The target is a Brevundimonas transcriptional regulator with an XRE-family helix-turn-helix domain; the sequence shown may be only part of the protein. The site is mostly helical, with nonpolar side chains bordered by polar and positively charged ones, and it faces a three-helix, 76-residue minibinder. All structures and outcomes here are model predictions, untested by experiment.

Target sequence: MLDTDAIRRRISELGLSQAQVAIACGMTQPHLSKILSNAVKPGKKATSALEAWLSGEKATSTVDQLGRLAARLEATTPAKRMHVMQFLATLERLL

Starting binder: SPMEELIQGRAEDFKSLASELKAPKSLKKLAVAQLEEVLDILIKSGELESAEDVVTTGVLILDAGVRRQKREAAAQ

A model of the two together, with the target as the first chain:
């Protein structure tokens, strides 16, 4: 049985957002939110991911994610790279 | 597929965060349109892992921006 109180406590202790934890566990934030509020029972896959997260440090940082994206951009076509770079430039303007 | 469903769910997370972010509406709409176009291109070409990395990057960036704006508002 998944201990949602322990998960909420750990999120608070680490100063994380639910978006960061959802990403680390391979799910969307609304799905995680419903699990943590006990509105939805997590399936086997979600339960295993949350238990593995609770037992280890698997929070995704923006820096680590940018590194993964950079590797993708190096491996893709110039046209696709340009589309991604345009999106990222717009994100920079939003901040 | 499960991966495509995850990607689309994170695209919805991105839109929700963009709505919450205090920024020009036209710029938020542009970001959403550009994300949708990039995901369409990558998904149709079978590059699902790249699509996931793009949308996940977008969610993390906007999440950080929203959290920063909330901290700044609370410090007033």
């Amino acid at each position: 049985m998944l201990d949602t109180d322990a998960i909420r406590r750990r999120i608070s202790e680490l100063g994380l957002s639910q978006a960061q934890v959802a990403i680390a566990c391979g799910m969307t934030q609304p799905h995680l939110s419903k699990i943590l509020s006990n509105a939805v029972k997590p399936g086997k896959k979600a339960t295993s991911a949350l238990e593995a997260w609770l037992s280890g440090e698997k929070a995704t940082s923006t820096v680590d994610q940018l590194g993964r994206l950079a590797a993708r951009l190096e491996a893709t076509t110039p046209a696709k790279r340009m589309h991604v770079m345009q999106f990222l430039a717009t994100l920079e303007r939003l901040l | 597929s499960p991966m495509e469903e995850l990607i689309q769910g994170r695209a919805e997370d991105f839109k929700s965060l963009a709505s919450e972010l205090k920024a020009p509406k036209s710029l938020k709409k542009l970001a959403v349109a550009q994300l949708e176009e990039v995901l369409d291109i990558l998904i149709k070409s079978g590059e699902l892992e790249s699509a996931e990395d793009v949308v996940t990057t977008g969610v993390l960036i906007l999440d950080a921006g929203v959290r920063r704006q909330k901290r700044e508002a609370a410090a007033q």

Each candidate is made from, and compared with, the working design, the best so far. Residues belong to the binder unless identified as the target's.

## Candidate 1

V59, in helix 3, rests against target I23. What does V to I at position 59 do?

Result: The candidate outperforms the starting binder in silico and becomes the working design. I59 keeps the same partner, and its extra carbon probably fills this nonpolar contact more fully.

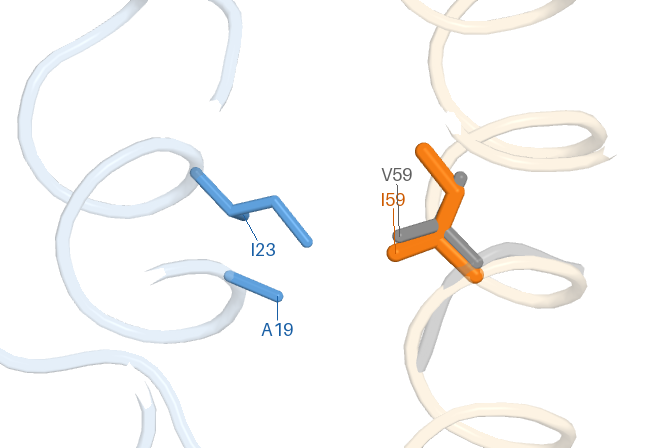
V to I at position 59 near target A19 and I23, with the old side chain gray, the new one orange and target residues blue. Dashes in these pictures mark polar contacts in a single prediction; the text goes by what most predictions agree on, which may be fewer bonds.

## Candidate 2

G9 grazes target T28, Q34 lies against target Q86 and F87 and hydrogen-bonds to target T90, and E47 forms a salt bridge with target K80. What follows from G to Y at position 9, Q to L at 34 and E to Q at 47?

Result: Binding is predicted to weaken sharply, so the working design stands. Y9 packs against target T28, L34 loses the hydrogen bond, and Q47 trades its salt bridge for hydrogen bonds to target T76 and K80. The polar losses may matter, but no substitution is isolated.

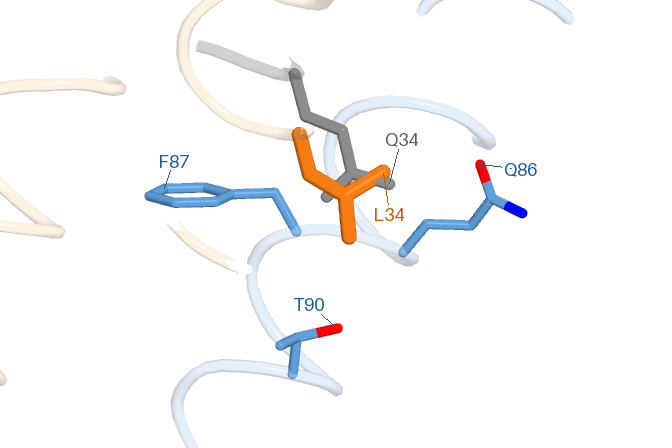
Q to L at position 34, with target Q86, F87 and T90.

## Candidate 3

E52, in helix 3, has no lasting contact with the target. Does E to R at position 52 matter?

Result: The calculation disfavors it, and it is dropped. R52 brings a positive charge close to target R72, so repulsion is the likely cause.

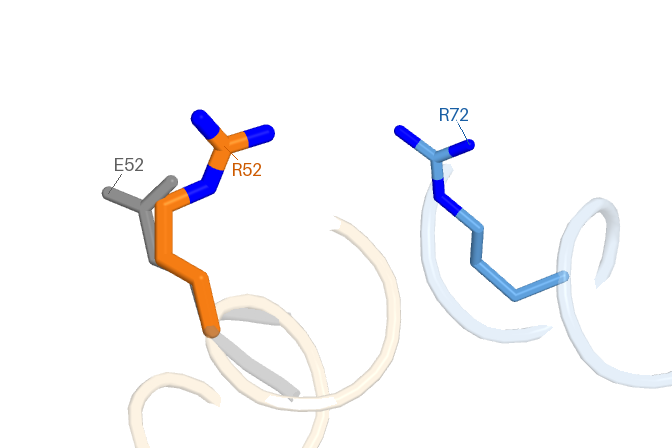
E to R at position 52, with target R72.

## Candidate 4

I41, in helix 2, leans on target K80 and H83. How does I to D at position 41 fare?

Result: This poorer predicted binder is set aside. D41 still touches target K80 but forms no salt bridge and leaves target H83, while S45 loses its hydrogen bond. A short, charged side chain apparently cannot replace the nonpolar packing.

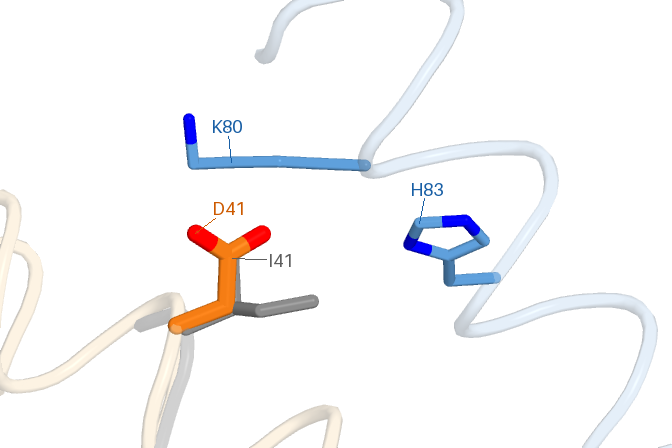
I to D at position 41, with target K80 and H83.

## Candidate 5

L6 touches target G26 and M27, L42 target K80, and T56 target I23 and Q65. What comes of L to A at position 6, L to V at 42 and T to I at 56?

Result: The candidate underperforms in silico and is not kept. A6 loses contact, V42 hardly reaches target K80, and I56 keeps the old partners. Shortening the leucines plausibly costs packing, though the effects cannot be separated.

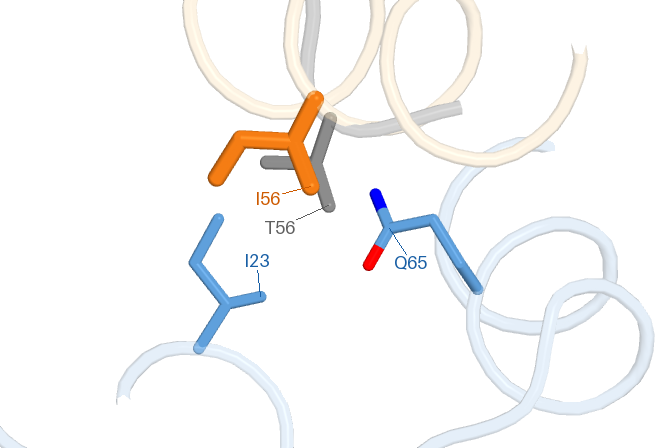
T to I at position 56, with target I23 and Q65.

## Candidate 6

L42 lies against target K80. D53 forms salt bridges with target R68 and R72, and both D53 and T57 hydrogen-bond to target Q65. What about L to R at position 42, D to F at 53 and T to S at 57?

Result: The calculation strongly disfavors the set, which is discarded. R42 bonds to the backbone of target K80 and F53 packs against target R68, L69 and R72, but the salt bridges and the bonds to target Q65 vanish. Dismantling that polar network is a likely cost.

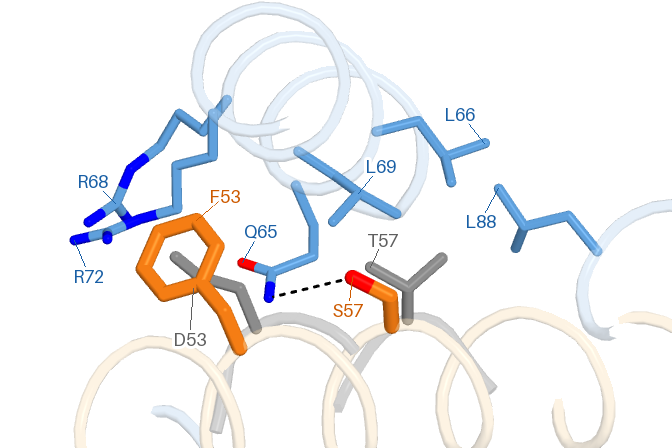
D to F at position 53 and T to S at 57, with target Q65, R68, L69 and R72 among the residues drawn.

## Candidate 7

S45 hydrogen-bonds to target K80, and T56 sits against target I23 and Q65. What is the effect of S to A at position 45 and T to V at 56?

Result: The pair is predicted to strengthen binding, and both substitutions enter the working design. A45 gives up the hydrogen bond, V56 keeps its partners, and L62 now reaches target L91. Replacing a hydroxyl with a methyl may suit target I23, and alanine favors helices, but neither change is tested alone.

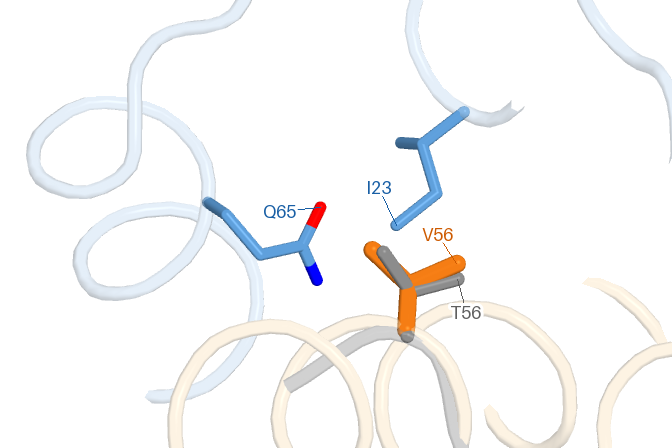
T to V at position 56, with target I23 and Q65.

## Candidate 8

R10 touches target I23 and bonds to the backbone of target M27, L17 has no steady target partner, and S50 skims target R72. How do R to Y at position 10, L to K at 17 and S to F at 50 perform?

Result: This is a better predicted binder, and all three substitutions carry forward. Y10 keeps the backbone bond and packs against target M27 and T28, while K17 makes only glancing contact. F50 spreads across target L69, R72, L73, T76 and V84. The aromatic rings probably help by covering more surface, though their shares are unknown.

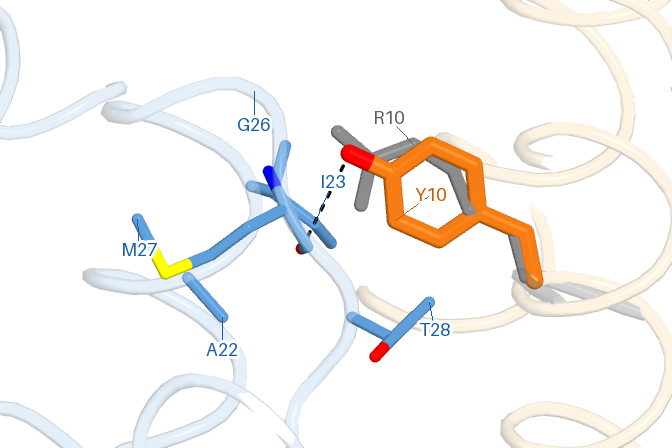
R to Y at position 10, with target A22, I23, G26, M27 and T28.

## Candidate 9

D13 hydrogen-bonds to the backbone of target Q29, while P24 and A33 have no regular target contacts. What happens with D to E at position 13, P to S at 24 and A to S at 33?

Result: Predicted binding is essentially unchanged, as is the working design. E13 keeps the bond and adds packing against target Q29 and P30, S24 brushes target L94, and S33 stays clear. The added contacts bring no evident benefit.

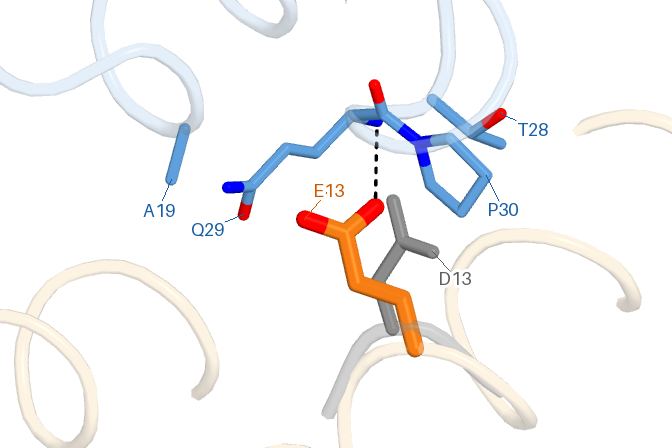
D to E at position 13, with target A19, T28, Q29 and P30.

## Candidate 10

D13 bonds to the backbone of target Q29, and K17 grazes target A19 and Q29. How does D to E at position 13 combine with K to L at 17?

Result: The two designs are about level in silico, so neither substitution is adopted. E13 again preserves the bond, and L17 loses contact. This suggests that K17 contributed little to candidate 8.

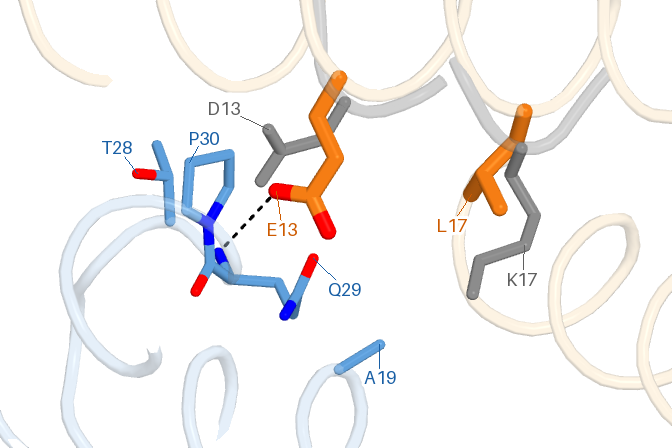
D to E at position 13 and K to L at 17, with target A19, T28, Q29 and P30.

## Candidate 11

G9 lightly touches target T28, and Q34 bonds to target T90 beside target Q86 and F87. What do G to S at position 9 and Q to R at 34 do?

Result: They are predicted to weaken binding and are left behind. S9 remains marginal, while R34 keeps the packing but loses the hydrogen bond. D13 also loses its bond to target Q29. These losses may explain the decline, though either substitution could be responsible.

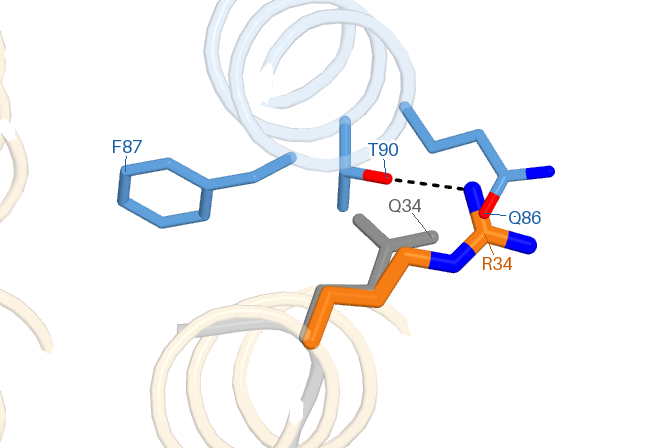
Q to R at position 34, with target Q86, F87 and T90.

## Candidate 12

D13, Q34 and T57 hydrogen-bond to target Q29, T90 and Q65, respectively. What follows from D to S at position 13, Q to H at 34 and T to H at 57?

Result: The candidate underperforms by a wide margin in silico and is dropped. The binder shifts on the target: S13 bonds to the backbone of target L14 instead, and L6 and Y10 leave target M27. H34 retains its bond, but H57 loses the one to target Q65. As in candidate 6, replacing T57 accompanies a large decline, hinting that threonine fits particularly well here.

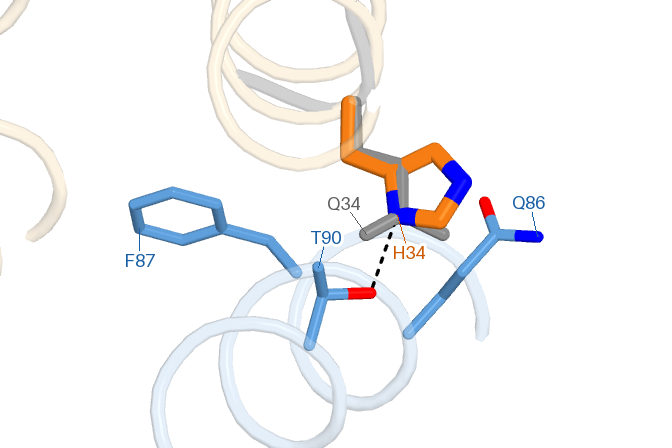
Q to H at position 34, with target Q86, F87 and T90 and the old binder laid onto the new pose.

## Candidate 13

K17 skims target A19 and Q29, K28 just reaches target L94, and L48 has no stable target contact. How do K to L at position 17, K to R at 28 and L to G at 48 fare?

Result: The calculation has no clear preference, and the working design stays. R28 packs against target L94, while L17 and G48 make no lasting contact. These positions seem peripheral.

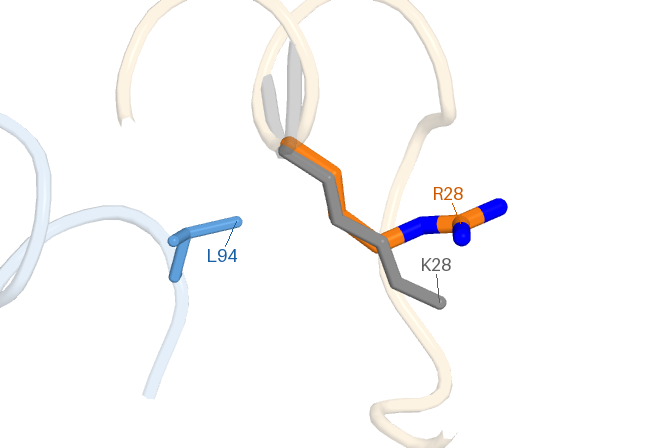
K to R at position 28, with target L94.

## Candidate 14

E47, in the loop before helix 3, forms a salt bridge with target K80. What does E to P at position 47 do?

Result: It is a comparable predicted binder and is not adopted. P47 only grazes target R72, and the backbone of G46 now bonds to target K80. The salt bridge appears dispensable, perhaps because this new bond compensates.

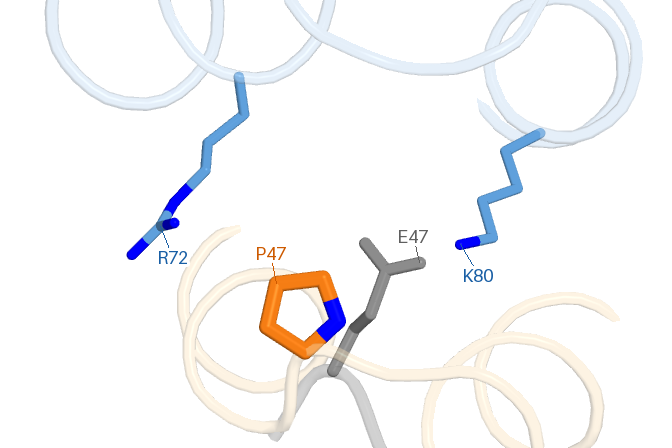
E to P at position 47, with target R72 and K80.

## Candidate 15

R67, in helix 3, brushes target S17 and Q20. What is the effect of R to E at position 67?

Result: Predicted binding holds roughly steady, and R67 stays. E67 hardly touches target S17, so charge probably matters little at this edge.

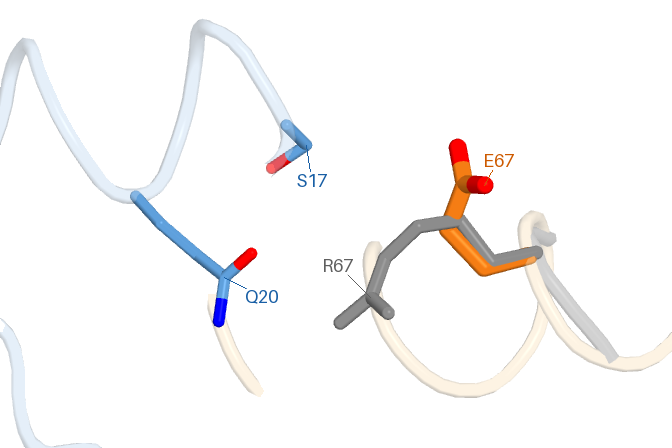
R to E at position 67, with target S17 and Q20.

## Candidate 16

L35 rests on target F87, L60 lies against target Q20, I23 and Q65, and R68 bonds to the backbone of target L95. What comes of L to A at position 35, L to Y at 60 and R to Q at 68?

Result: The set is disfavored by the calculation and is not kept. A35 still touches target F87, Y60 adds target T60 to its partners, and Q68 loses contact. The lost bond or smaller side chain at 35 could be responsible, as could the bulk of Y60.

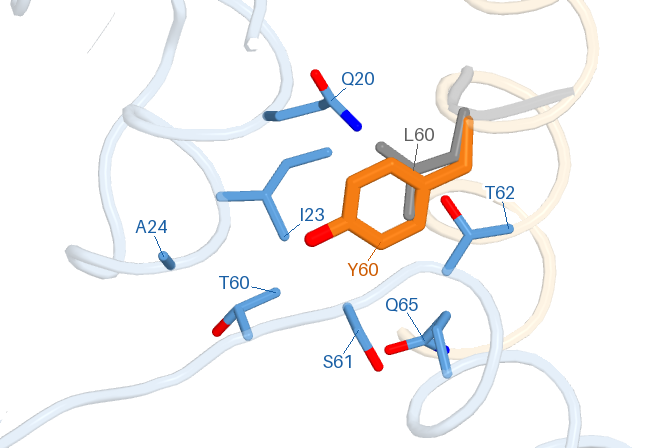
L to Y at position 60, with target Q20, I23, T60 and Q65 among the residues drawn.

## What the predictions favor

Candidate 8 is the best overall and a far better predicted binder than the start. It carries Y10, K17, A45, F50, V56 and I59.

Final binder: SPMEELIQGYAEDFKSKASELKAPKSLKKLAVAQLEEVLDILIKAGELEFAEDVVVTGILILDAGVRRQKREAAAQ

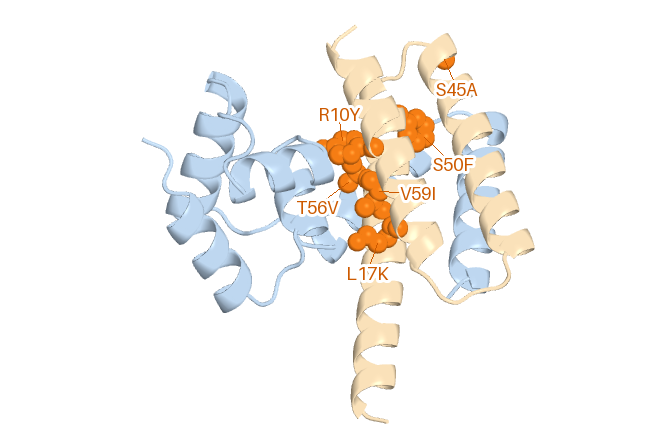
The final complex, with the target pale blue, the binder pale orange and side chains that differ from the start as orange spheres.

The predictions favor broad nonpolar coverage: I59, V56 and L60 against target I23, F50 across the patch around target L69 and V84, and L6 and Y10 on target M27. Only the gain from I59 is isolated. F14, L35, V38, V54 and I61 cover the surface formed by target V84, F87 and L91, and I41 suits target H83.

They also favor keeping selected polar partners: acidic D53 for target R68 and R72, T57 for target Q65, Q34 for target T90, and aspartate or glutamate at 13 for the backbone of target Q29. This evidence comes from combined substitutions. Positions 17, 47 and 67 appear tolerant.

The changes to avoid, on these predictions, are a positive charge at 52 beside target R72, aspartate at 41, and combinations that shorten packing leucines or strip the polar network around target Q65.